# Shaping a minibinder against a RelE/ParE family toxin

Our target is a type II toxin-antitoxin system RelE/ParE family toxin from Pseudomonadota.

Target sequence: MSKKINIKNFRDEWLDDFFEFSIPHKKIPSDIQITLLRKLDIINAATTWKDLRSPPGNRYEELSGKLNGYSSIRVNKQYRLIFKWVNGKAEDLYLDPHKY

Starting binder sequence: DKIYKEFGELVEFLDKEVQKSYEKFLKDKGLGEKERMDLSLKFIILFQALGRIQRAIKKKKPPSVILNILSLFFQEANQ

Here is the predicted structure of the unmutated complex.
């Protein structure tokens, strides 16, 4: 497994800190931290968008409208991760509170 | 600091051993798709935890940061 990070950047520094060092933040509910970290690790390991279709609980989708060009994967019933896929890397990655 | 150096050496050794196991896993032709996916996820989680610890050591983060990385890793691995 490569040690290279396939996440180029985050929208918010606190999410970058959480990814890099598992440092908590008030915008990351404690009950989602483990799942969020797993989803970030999956994104960081992905070399193509097709890798994000597994496991199926990711519910990978390409977004439209104002978020055209963005993709999402689900964290839980209330949160998703949103990012662009550019040159094999995830860019502008952020945690979005989104009720499903 | 001597503790950071010794721990860094241990983590580096573990990273190399995990890499060897990963290489054997890639050559294993007898695994089914579900088994391969499950092991791949475990390797991903493990490599990322080791990476976080190595970065924390390099930046000389407080021990509480390293302990939290380990705590989340063990919880993540038990899912």

Every structure and effect on binding here is a computed prediction, presumably a sensible guess, but never a measurement.

## Along target residues I34 to I42

We begin with Q48->A in the binder's second helix, where the glutamine rests against target D41. Predicted binding is stronger, so this variant becomes the parent sequence, the one we build on and compare against. Alanine still touches D41, and binder K59 now meets target F21. Perhaps a small side chain lets the helix settle more comfortably.

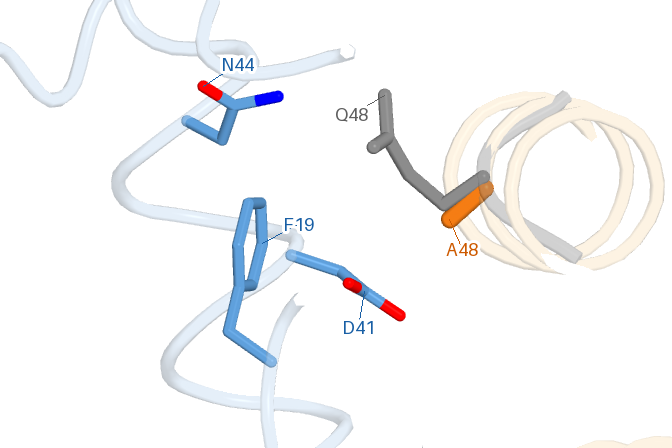
Q48->A near target F19, D41 and N44, with the old side chain in gray, the new one in orange and target residues in blue. Only one of the repeated predictions is pictured each time, with dashes for its possible hydrogen bonds; the text goes by what most predictions agree on, which may be fewer bonds.

On the third helix, Q75->W replaces a glutamine that lies against target I34. This time predicted binding weakens. Tryptophan keeps that contact and binder L72 joins it, but binder R55 no longer nestles against target E20. The bulky ring may shift the fit elsewhere.

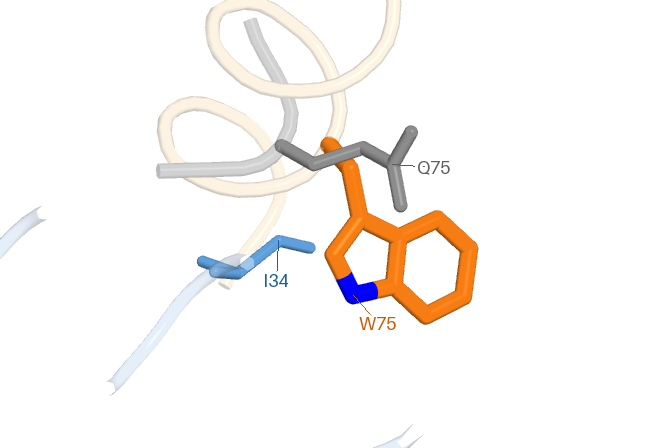
Q75->W beside target I34.

A turn away, L72->G removes a leucine that touches target L37. Predicted binding is much weaker. Glycine makes no lasting contact, and although binder L41 reaches target P55, binder R55 loses its hydrogen bond to the target E20 backbone and binder I69 leaves target F21. We probably pay both for lost hydrophobic contact and for a more flexible helix.

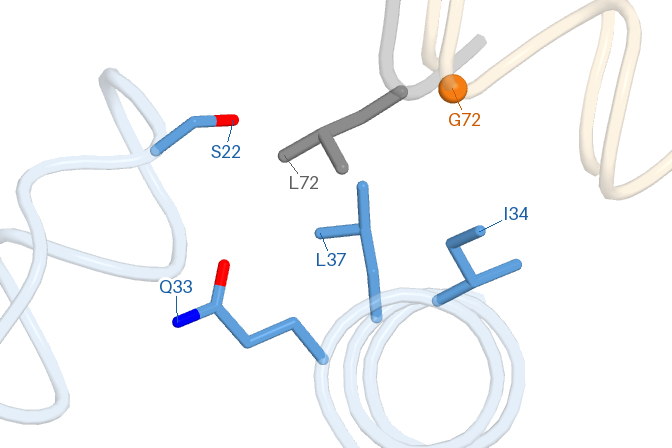
L72->G with target S22, Q33, I34 and L37.

Back on the second helix, we try I45->F, where isoleucine only grazes target R38 and D41. We get stronger predicted binding and carry the change forward. Phenylalanine lies against target R38, D41 and I42, while binder L41 picks up target P55. The ring seems to cover a surface that isoleucine cannot quite reach.

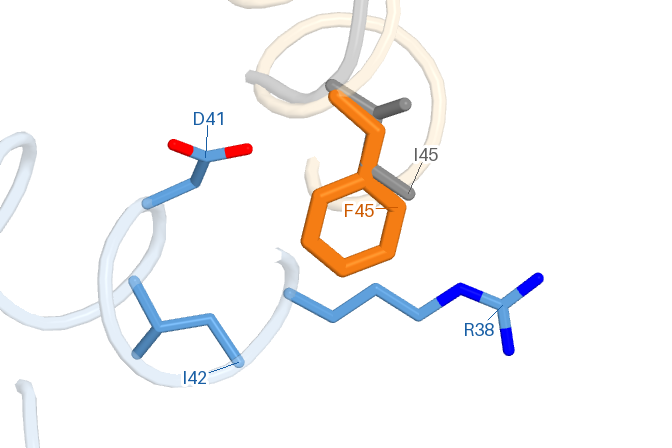
I45->F with target R38, D41 and I42.

Now consider A48->L, at the alanine facing target D41. Predicted binding becomes far weaker. The binder cannot be placed reliably on the target, so we have no new contacts to trust. Since alanine outperforms both glutamine and leucine, space here is probably tight.

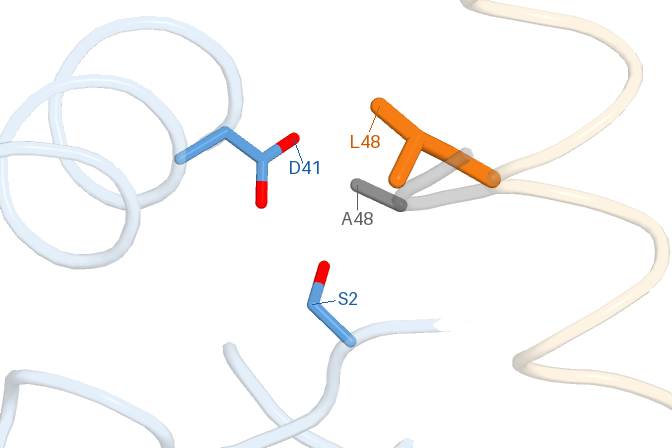
A48->L near target S2 and D41.

With L72->V, we shorten a leucine that now touches both I34 and L37 of the target. The result is weaker predicted binding. Valine merely brushes those residues, and nearby contacts rearrange, with binder A56 replacing binder K59 on target F21. Taken with glycine, this suggests that the position needs leucine's reach.

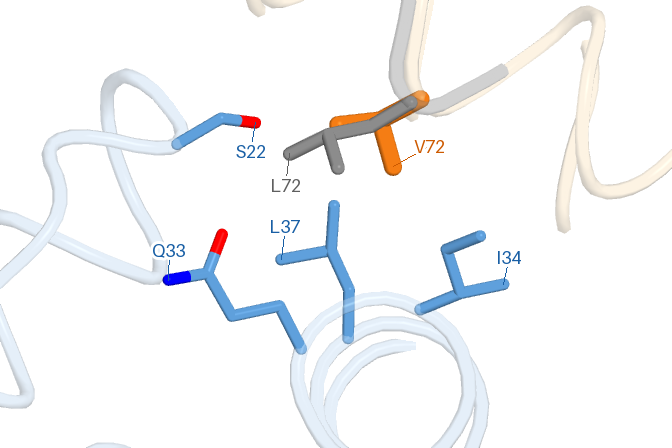
L72->V with target S22, Q33, I34 and L37.

## Target F21 and the amino terminus

In a binder loop, K61->Y replaces a lysine lying against target F21. Binding is predicted to be weaker. Tyrosine still meets F21, and binder R52 gains target L37, but binder R55 loses its close fit and backbone hydrogen bond with target E20. Accommodating tyrosine may disturb that neighboring interaction.

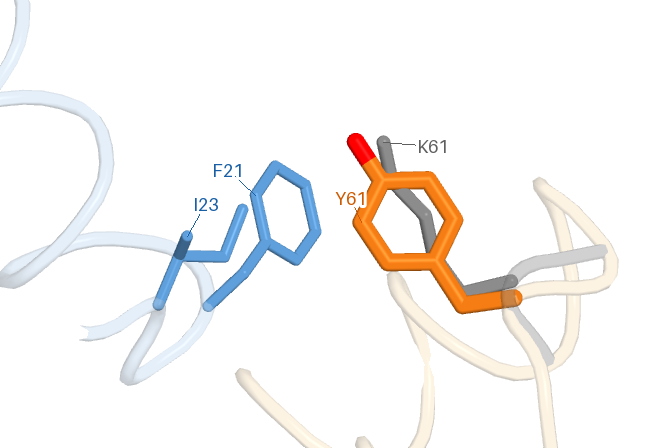
K61->Y beside target F21 and I23.

Next is Q54->V, at a second-helix glutamine that hardly reaches target M1. Predicted binding weakens sharply. Yet valine and binder D15 both contact M1, and binder A56 gains target F21, so the contacts do not explain the result. One possibility is that valine, branched close to the backbone, suits the helix poorly.

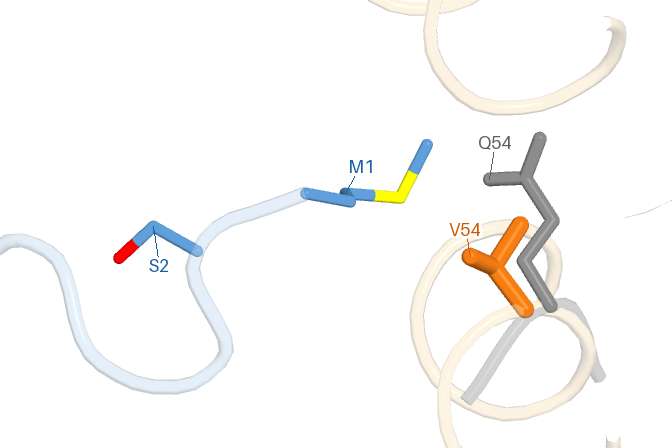
Q54->V with target M1 and S2.

## The surface around target D41

What about I44->M, where the second helix sets an isoleucine against target D41 and A45? Predicted binding comes out weaker. Methionine keeps both and adds target I42, but binder L41 loses target I42 and P55, and binder A48 loses target D41. The longer chain appears to displace its own neighbors.

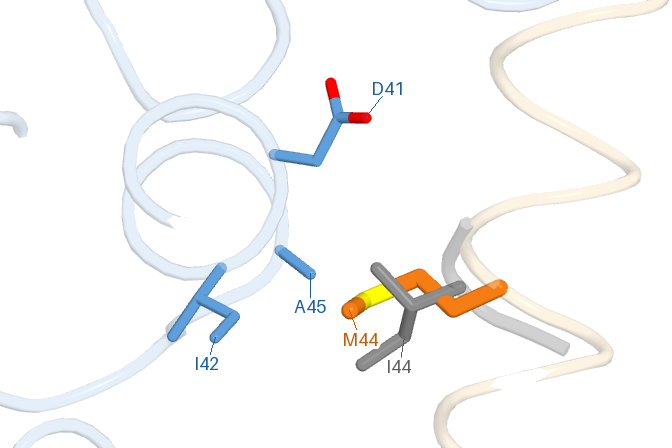
I44->M with target D41, I42 and A45.

Next door, F45->R exchanges the ring spanning target R38, D41 and I42 for a positive side chain. It weakens predicted binding. Arginine touches only R38 and forms no salt bridge with D41. Lost coverage is the likely cost, perhaps compounded by bringing like charges together.

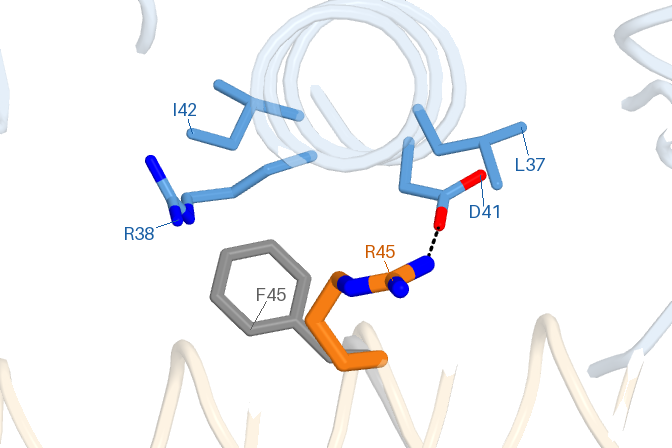
F45->R with target L37, R38, D41 and I42.

## Around target F21 and S22

K59->R alters a second-helix lysine that leans on target F21. Predicted binding is essentially unchanged, and the parent sequence keeps lysine. Arginine makes the same contact, presumably because either long, positive side chain can lie along an aromatic ring.

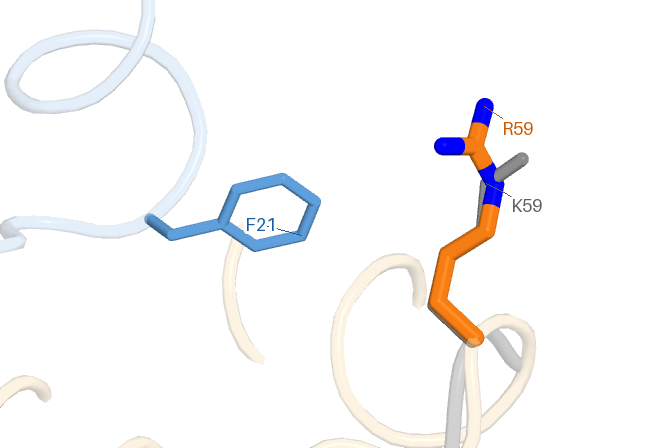
K59->R beside target F21.

We return to the loop lysine on target F21 with K61->F. Predicted binding stays about the same, so lysine remains here too. Phenylalanine touches F21, as binder R55 now does. A ring alone thus seems harmless but unhelpful, which points to the hydroxyl as tyrosine's possible problem.

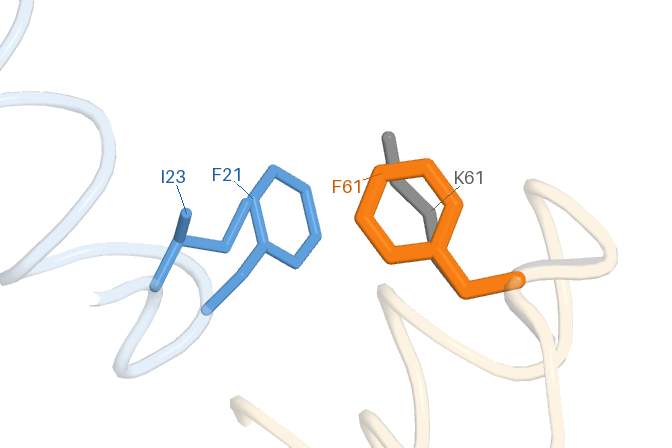
K61->F beside target F21 and I23.

On the third helix, I69->R replaces an isoleucine that also contacts target F21. Here predicted binding is weaker. Arginine leaves F21 and hydrogen-bonds to target S22, while binder N68 and R55 lose their bonds to the backbones of target S22 and E20, respectively. The new polar contact apparently fails to repay what it displaces.

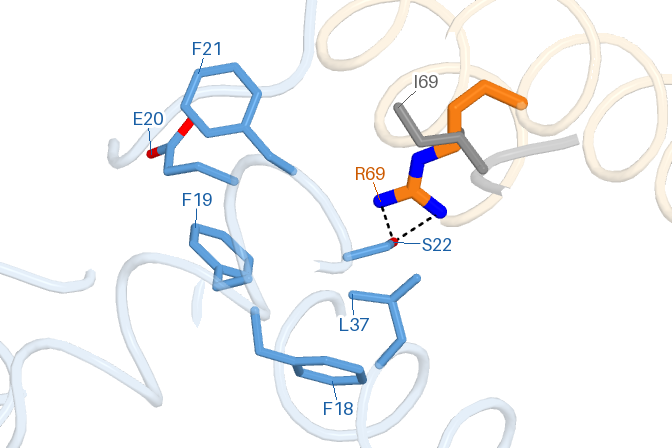
I69->R among target F18, F19, E20, F21, S22 and L37.

## Target R38, D41 and their neighbors

Now take A49->D, at a second-helix alanine with no persistent target contact. Predicted binding is much stronger, and this becomes the parent sequence. Aspartate forms a salt bridge with target R38, and binder R52 settles against target L37. There are costs: binder D49 sits near negative target D41, and binder R52 near positive target R38. Binder N68, L72 and Q75 also lose their respective contacts with target S22, L37 and I34. The new charge pair seems to outweigh all of this.

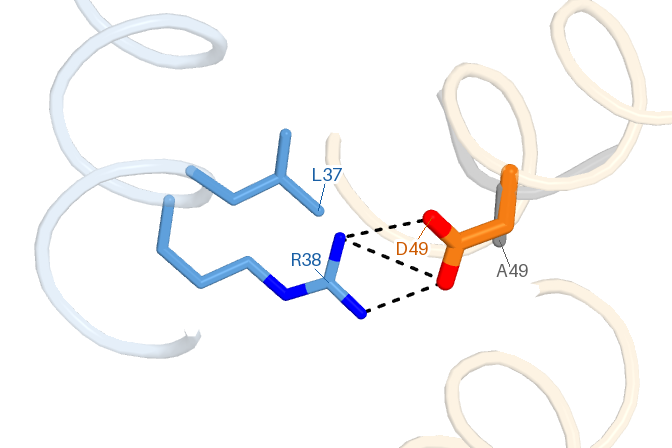
A49->D with target L37 and R38.

A turn along, R52->T replaces an arginine that forms a salt bridge with target D41, hydrogen-bonds to the target F19 backbone, and touches target E20 and L37. We see far weaker predicted binding. No dependable bound arrangement emerges. Threonine is short and uncharged, so it presumably cannot tie those parts of the target together.

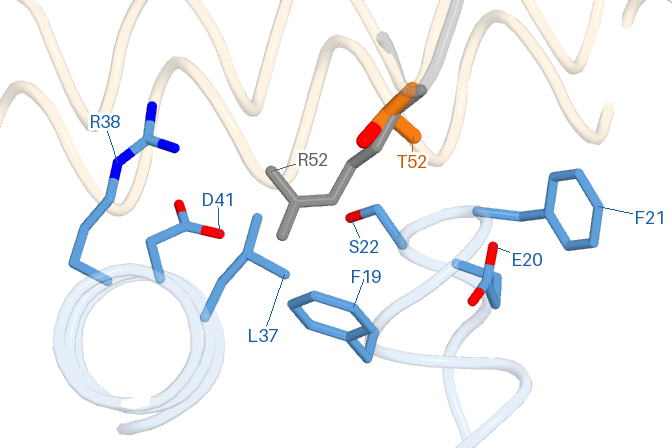
R52->T, laid onto the parent sequence's pose, with target F19, E20, F21, S22, L37, R38 and D41.

Earlier in that helix, L41->M changes a leucine resting on target I42 and P55. Predicted binding holds roughly steady, and we keep leucine. Methionine retains I42 but not P55, and binder R55 loses a hydrogen bond to the target S2 backbone. Either hydrophobic side chain seems adequate here.

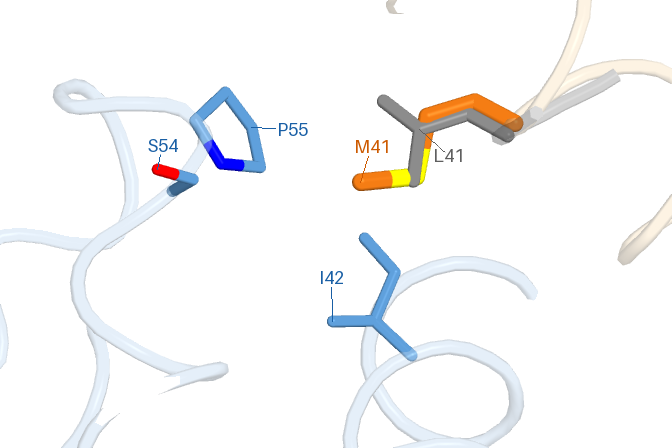
L41->M with target I42, S54 and P55.

## The interface as a whole

The best design combines I45->F + Q48->A + A49->D. Its predicted binding is much stronger than that of the starting binder, and its interface is modelled with confidence.

Final binder sequence: DKIYKEFGELVEFLDKEVQKSYEKFLKDKGLGEKERMDLSLKFIFLFADLGRIQRAIKKKKPPSVILNILSLFFQEANQ

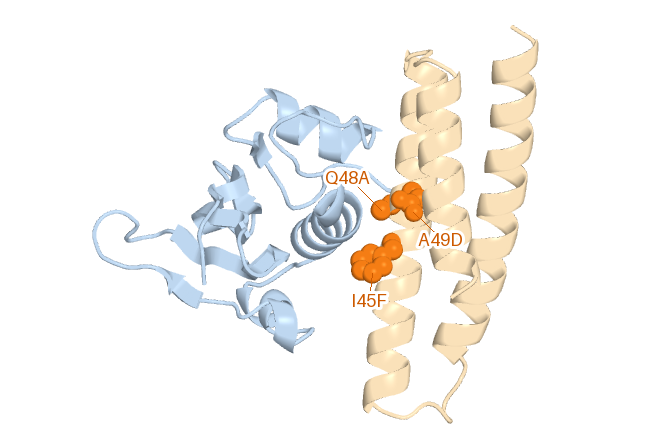
The whole final complex, with the target in pale blue, the binder in pale orange and side chains that differ from the start as orange spheres.

So what does this target want? The predictions favor a binder helix fitted closely against target R38, D41 and I42. On the binder, that means a hydrophobic residue at 41, isoleucine at 44, an aromatic ring at 45 and a small side chain at 48. They also favor complementary charges: binder D49 for target R38, binder R52 for target D41, and binder R55 for target E20.

Around that core, they favor hydrophobic reach, with binder I69 on target F21 and binder L72 on target I34. Binder position 59 accepts lysine or arginine, and 61 lysine or phenylalanine.

They argue against crowding binder position 48, shortening 52 or 72, and placing arginine at 45 or 69. They also disfavor methionine at 44, valine at 54, tyrosine at 61 and tryptophan at 75, all of which touch the target yet weaken predicted binding.